The target is Immunity protein 8, or possibly one domain of it. Its binding site combines strands that offer backbone hydrogen bonds, exposed hydrophobic side chains and several acidic residues.

Target sequence: MPAELREHAGRCYAIQFHYALPDDAWAVELSEAVPAPAAWAENPRAERHLPGAAFLVAFVPDEDPDLEPTVHIHSHDEHVIPYEIMRWFMERVAEQVQRCRIVFAQDGRETVE

The starting binder is a three-helix miniprotein of 79 residues: SRRKKRVAKAAFSEFIQYLIDNGLLEEDDDNLRRKVERMFNEFVRTAFGDEEPSEDEVFDEFRDDFENNYIDEFLFLRQ

Predicted starting complex, target first:
């Protein structure tokens, strides 16, 4: 699944979504991205950009409605996240939180019946 | 489904241990592990549809898919 990309001030950033199986939660990662090697262009499944190590990882639990979403800081070595990139990241996290809330509401109705 | 998630968790855990046992992944490399988990999630989303595969089927088929389609990306990211 390709990462969502955004350029800002000459740098490329990536948001990736995946399910974190050990944590029973959706993970939303923010990282910088670099172009993939040009030799890979012949493979239709190859990514054009490769997300690097995540600066931030948000966990959005989807099994226990009492657990709060969290954001974990993985890079603290003078990383500066532009405001617009941080805003973009938090928008995607908020969307995932809302999706999980909708599912919790549906599961509650189904369980009662 | 809870069964699908439980099977997926078991298969993914076994695959991660397979990578560790073969010296391809360090136990404390959380970033690379998350990249592999994303590859796994994409595989599970597309490969089985409405099927309910066993843990062994998921593991074996993902291992084949990983070796055919993701190994170069994985090795690049590992550098």
């Amino acid at each position: 699944m390709p990462a969502e990309l955004r350029e800002h001030a000459g740098r490329c950033y990536a948001i990736q979504f995946h399910y974190a199986l050990p944590d029973d939660a959706w993970a939303v990662e923010l990282s910088e991205a670099v172009p993939a090697p040009a030799a890979w262009a012949e493979n239709p499944r190859a990514e054009r950009h490769l997300p690097g190590a995540a600066f931030l990882v948000a966990f959005v639990p989807d099994e226990d409605p009492d657990l709060e979403p969290t954001v974990h800081i993985h890079s603290h070595d003078e990383h500066v996240i532009p405001y617009e990139i941080m805003r973009w990241f938090m928008e995607r996290v908020a969307e995932q939180v809302q999706r999980c809330r909708i599912v919790f509401a549906q599961d509650g109705r189904e369980t009662v019946e | 489904s809870r069964r699908k998630k439980r099977v997926a968790k078991a298969a993914f855990s076994e695959f991660i241990q397979y990578l560790i046992d073969n010296g391809l992944l360090e136990e404390d490399d959380d970033n690379l592990r998350r990249k592999v988990e994303r590859m796994f999630n994409e595989f599970v989303r597309t490969a089985f549809g409405d099927e309910e595969p066993s843990e062994d089927e998921v593991f074996d088929e993902f291992r084949d898919d990983f070796e055919n389609n993701y190994i170069d990306e994985f090795l690049f990211l590992r550098q």

Binder helix 1 meets target Leu21 and nearby acidic residues, helix 2 lies against the target strand around His18, and helix 3 reaches target Pro37, Trp40 and Leu50. All structures and outcomes here are computed predictions, with nothing measured in the lab. Each design makes changes to the binder and is compared with the parent sequence, the best one so far.

## Design 1: D65Y+E73W

Binder Glu73 rests against target Trp40, while binder Asp65 has no lasting contact. The design is disfavored by the calculation. It cannot be placed reliably on the target, so contacts do not explain why the added aromatic rings fail to help.

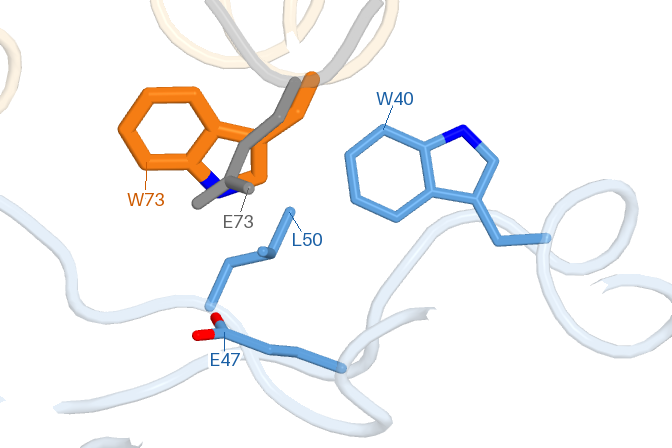
E73W near target Trp40 and Leu50, with the old side chain gray, the new one orange and target residues blue. The close-ups each come from a single predicted structure, whose polar contacts are dashed; the text follows the consensus of the predictions, so the two can differ.

## Design 2: N31E+G49N

Binder Asn31 touches target Ala53 and hydrogen-bonds to the Ala54 backbone; binder Gly49 sits in a loop without steady contact. Predicted binding is weaker, and the arrangement is uncertain. The longer glutamate may fit poorly, or the loop may need glycine's flexibility.

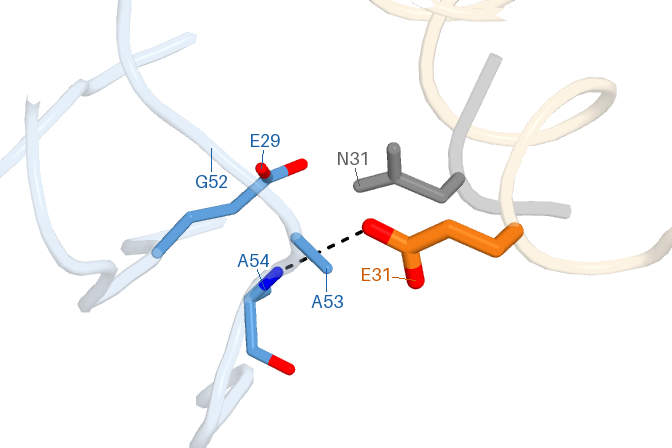
N31E beside target Glu29, Ala53 and Ala54.

## Design 3: R38K+F76W

Binder Arg38 lies against target Gln16 and His18, and binder Phe76 against target Pro37, Trp40 and Leu50. The pair underperforms in silico. No dependable complex emerges, though tryptophan may be too bulky for that hydrophobic patch.

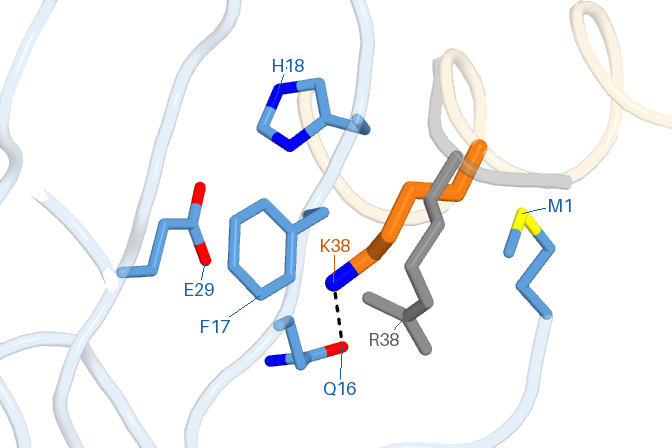
R38K near target Gln16, His18 and Glu29.

## Design 4: R34Q+K35Y+E73F

Binder Arg34 and Lys35 both form salt bridges with target Glu29, and binder Glu73 touches target Trp40. This is a poorer predicted binder, with no clear placement. Removing both positive partners of one carboxylate is a plausible cause.

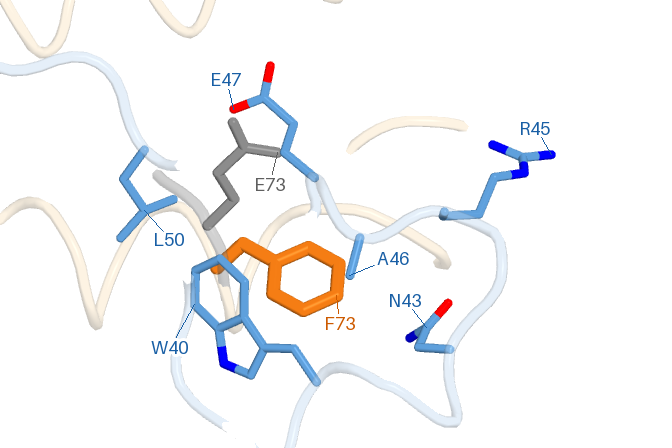
E73F near target Trp40, Glu47 and Leu50.

## Design 5: E37V+D65Y+D72M

Binder Glu37 contacts target His18, Ala20 and Leu21, hydrogen-bonding to the Leu21 backbone. Binder Asp72 grazes target Trp40, and binder Asp65 has no steady partner. Predicted binding is much weaker. The geometry is unresolved, but valine's side chain cannot hydrogen-bond, which may contribute.

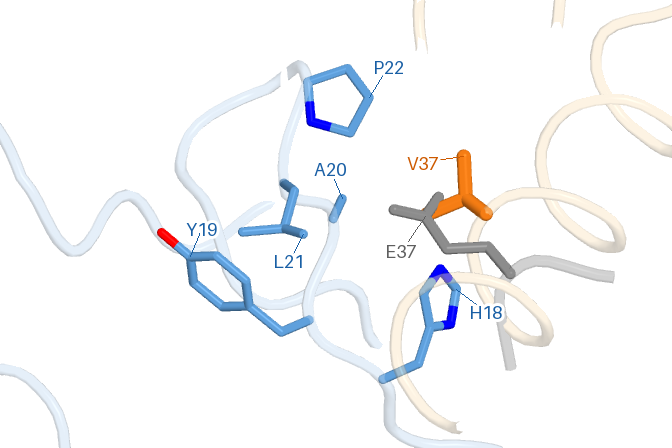
E37V beside target His18, Ala20 and Leu21.

## Design 6: S13Y+E37N+F76Y

Binder Ser13 makes no stable contact, Glu37 bonds to the target's Leu21 backbone, and binder Phe76 covers target Pro37, Trp40 and Leu50. The calculation strongly favors this design, which becomes the parent sequence.

The new Asn37 bonds to the backbone of both target Tyr19 and Leu21. Binder Tyr76 keeps the same neighbors, Tyr13 finds no steady partner, and Lys35 loses its salt bridge to target Glu29. An amide can both donate and accept hydrogen bonds, which suits exposed backbone, so E37N is a likely contributor, although it is not tested alone.

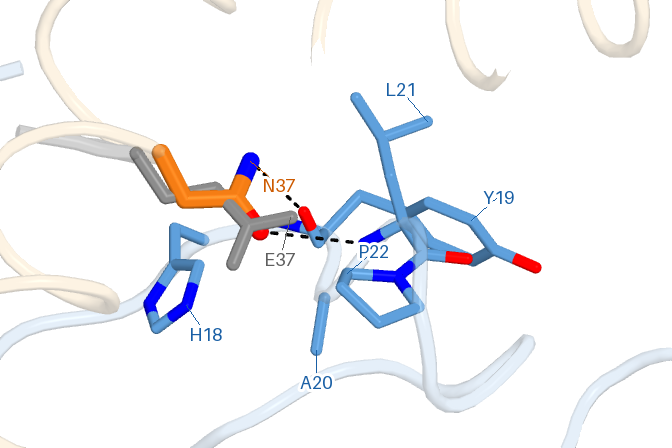
E37N beside target His18, Tyr19 and Leu21.

## Design 7: N31D+R38N

Binder Asn31 contacts target Ala53 and Ala54. In this parent, binder Arg38 touches target His18, bonds to Gln16 and pairs with Glu29. Predicted binding is stronger, and both changes pass into the parent sequence.

Binder Asn38 stays against target Gln16 and His18 and bonds to the Met1 backbone, as binder Glu42 now does too. Binder Asp31 keeps the old contacts despite the like charge of target Glu29 nearby. The added backbone bonds may outweigh the lost salt bridge.

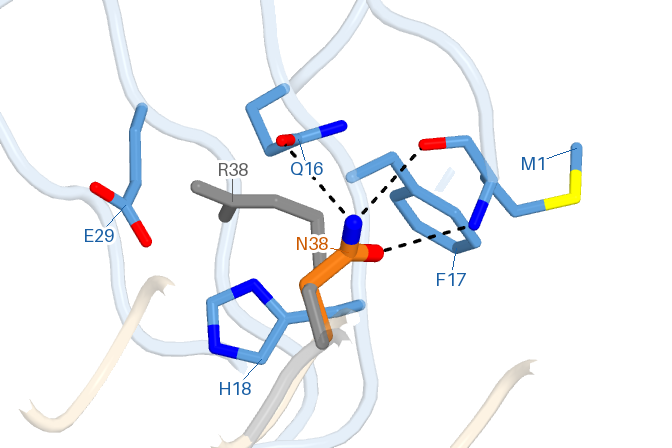
R38N among target Met1, Gln16, His18 and Glu29.

## Design 8: K5H+N37Y

Binder Lys5 bonds to target Tyr19 and pairs with Asp24, Asp62 and Glu63, while binder Asn37 holds the target backbone. The result is a far poorer predicted binder with no settled position. Mostly neutral histidine probably serves the acidic cluster badly, and tyrosine may crowd the backbone.

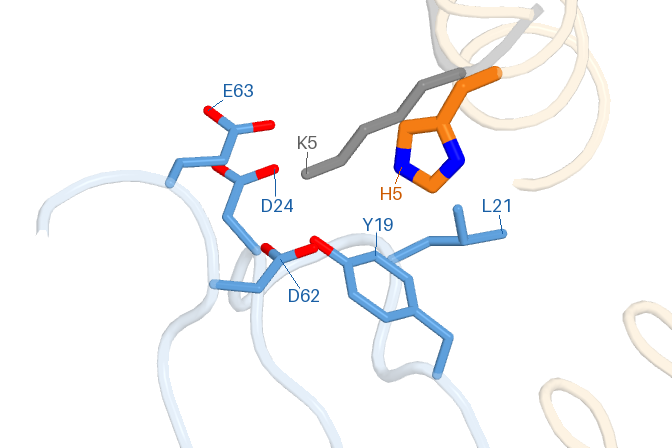
K5H, laid onto the earlier design's pose, near target Tyr19, Asp24, Asp62 and Glu63.

## Design 9: Y76Q+L77I

Binder Tyr76 now bonds to the target's Pro35 backbone and touches Pro37 and Leu50; binder Leu77 also meets that leucine. The design underperforms in silico. Gln76 stays on the patch without the backbone bond, and Ile77 only brushes target Pro51. Thinner hydrophobic coverage may be the cost.

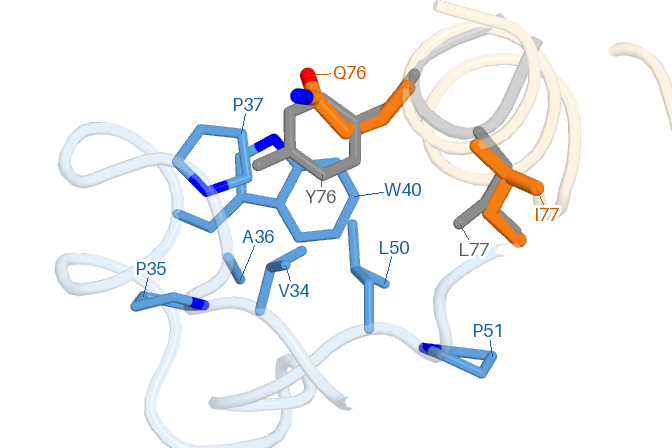
Y76Q+L77I near target Pro35, Pro37, Trp40 and Leu50.

## Design 10: D31N+N41L+D72E

Binder Asp31 and Asn41 bond to the backbone of target Ala54 and Tyr19, respectively, and binder Asp72 leans on target Trp40. The calculation disfavors the combination. Asn31 keeps its bond, Glu72 scarcely reaches the tryptophan, and Leu41 touches target Tyr19 and Leu21. That packing may not repay the hydrogen bond lost at position 41.

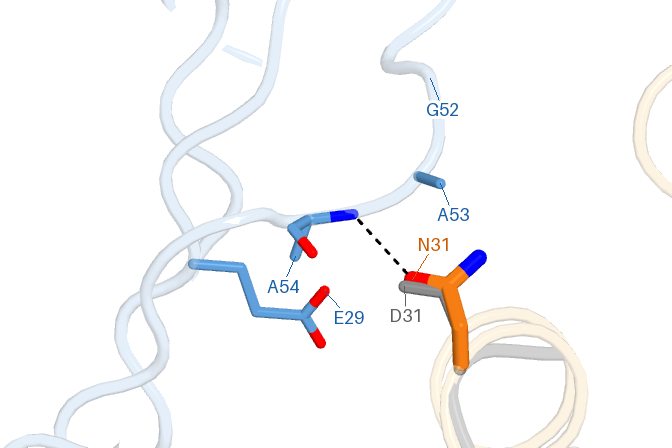
D31N beside target Glu29, Ala53 and Ala54.

## Design 11: N37T+N38Y

These two binder asparagines bond to the backbone of target Tyr19, Leu21 and Met1. Predicted binding is far weaker, and no trustworthy complex results. Short, branched threonine and bulky tyrosine probably cannot reproduce the amides' bonding geometry.

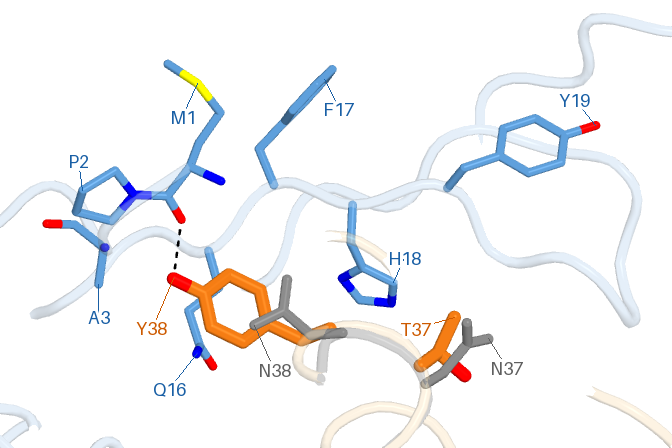
N37T+N38Y near target Met1, Gln16, His18 and Tyr19.

## Design 12: D31E+N38R+F40L

Binder Asp31 and Asn38 bond to target Ala54 and Met1, respectively, and binder Phe40 presses on target Leu21. This design underperforms by a wide margin in silico. Glu31 keeps the same contacts, Arg38 trades the Met1 bond for links to target Gln16 and Glu29, and Leu40 hardly reaches target Leu21. Since earlier parents also carry Arg38, losing the ring at position 40 may add to the drop.

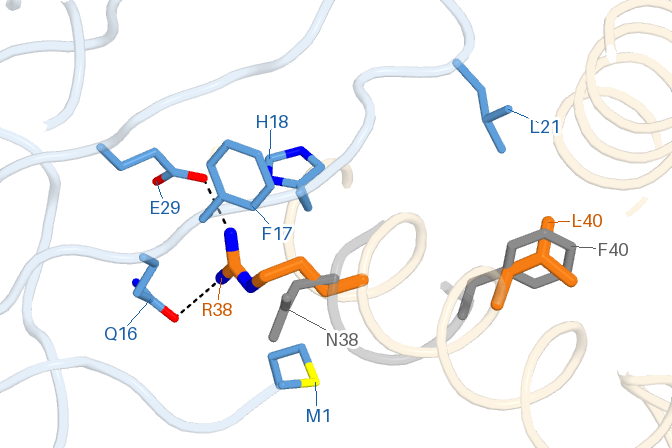
N38R+F40L near target Met1, Gln16, Leu21 and Glu29.

## Design 13: R34M+E42K+L77A

Binder Arg34 pairs with target Glu29 and lies across His18 and Val57. Binder Glu42 bonds to target Met1, and binder Leu77 touches target Leu50. The calculation strongly disfavors the design and leaves its placement uncertain. A lost salt bridge, a reversed charge and a shortened hydrophobic side chain could each matter.

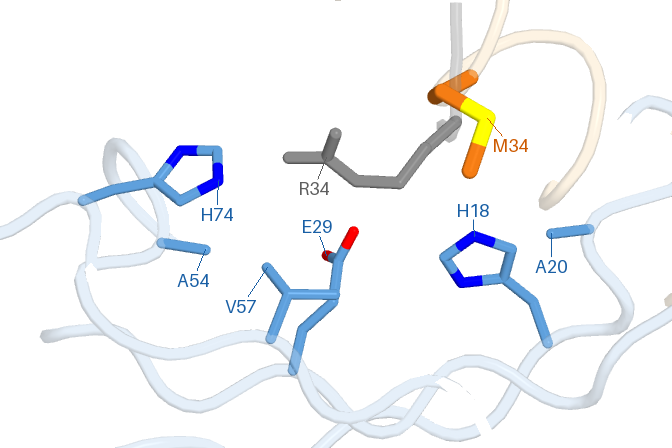
R34M among target His18, Glu29 and Val57.

## Design 14: F12L+F40I+Y76F

Binder Phe12 and Phe40 both contact target Leu21, and binder Tyr76 bonds to target Pro35. This is a poorer predicted binder. Leu12 retains its contacts, Ile40 nearly loses target Leu21, and Phe76 stays on its patch but has no hydroxyl to bond with. Looser packing or the missing bond may be responsible.

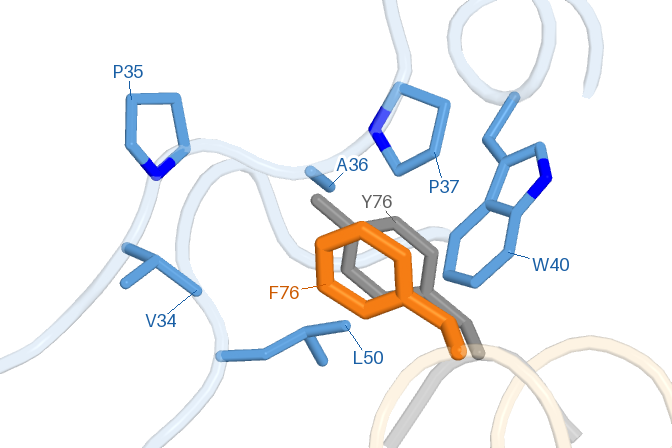
Y76F near target Val34, Pro35, Pro37 and Trp40.

## Design 15: A8I+K35L+D72T

Binder Ala8 skims target Leu21, binder Lys35 bonds to the target's Gly52 backbone, and binder Asp72 meets target Trp40. Predicted binding is much weaker. With no reliable structure the cause is unclear, though leucine cannot supply lysine's side-chain hydrogen bond.

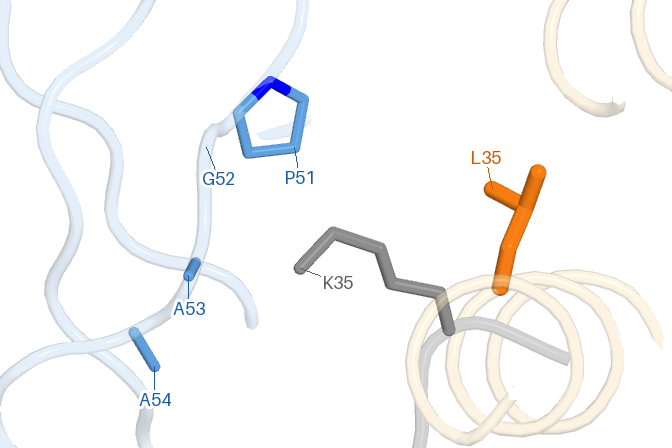
K35L beside target Pro51, Gly52 and Ala53.

## Design 16: N37E+E73R

Binder Asn37 bridges the backbone of target Tyr19 and Leu21, and binder Glu73 contacts target Trp40 and Leu50. The pair is heavily disfavored by the calculation, and its contacts are unresolved. The drop on restoring glutamate fits a preference for asparagine at 37, although Arg73 may share the blame.

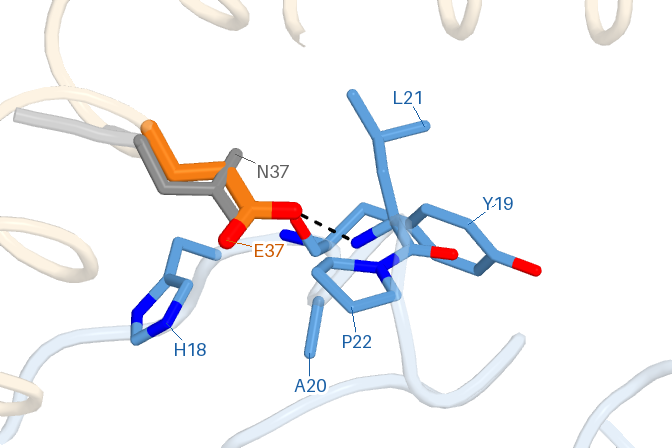
N37E beside target His18, Tyr19 and Leu21.

## Design 17: K35R+V44A+T46E

Binder Lys35 bonds to target Gly52, whereas binder Val44 and Thr46 have no consistent target contact. The design is a much poorer predicted binder and lacks a well-defined position. Contacts give no explanation; arginine may fit badly, or the other changes may disturb the binder's own fold.

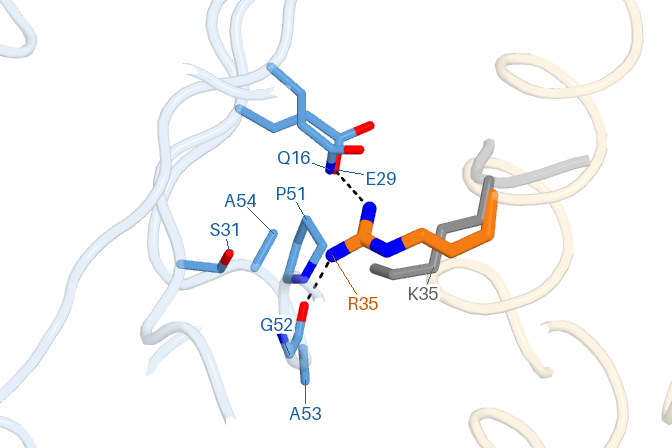
K35R near target Gln16, Glu29 and Gly52.

## What this target wants

The best sequence is design 7, which carries S13Y+N31D+E37N+R38N+F76Y and is a far better predicted binder than the start, with a confidently modelled interface: SRRKKRVAKAAFYEFIQYLIDNGLLEEDDDDLRRKVNNMFNEFVRTAFGDEEPSEDEVFDEFRDDFENNYIDEFLYLRQ

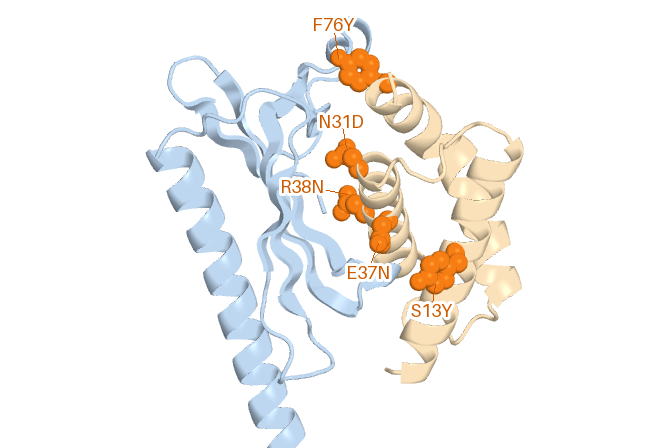
The final complex, with the target pale blue, the binder pale orange and side chains that differ from the start as orange spheres.

The predictions favor small amides at binder positions 37, 38 and 41, where asparagines bond to the backbone of target Met1, Tyr19 and Leu21. Around these, they favor aromatic cover: binder Phe12 and Phe40 on target Leu21, and binder Tyr76 on target Pro35, Pro37 and Leu50, supported by binder Leu77. Positive charge is preferred at binder Lys5, facing the acidic cluster, and at Arg34, facing target Glu29. Binder Asp31 and Lys35 hold the backbone of the target loop from Gly52 to Ala54.

The predictions argue against replacing those asparagines, shrinking the hydrophobic side chains or removing those positive charges. A second salt bridge to target Glu29 is not worth pursuing for its own sake, since several disfavored designs gain one. Because every design combines changes, each preference at a single position remains an inference.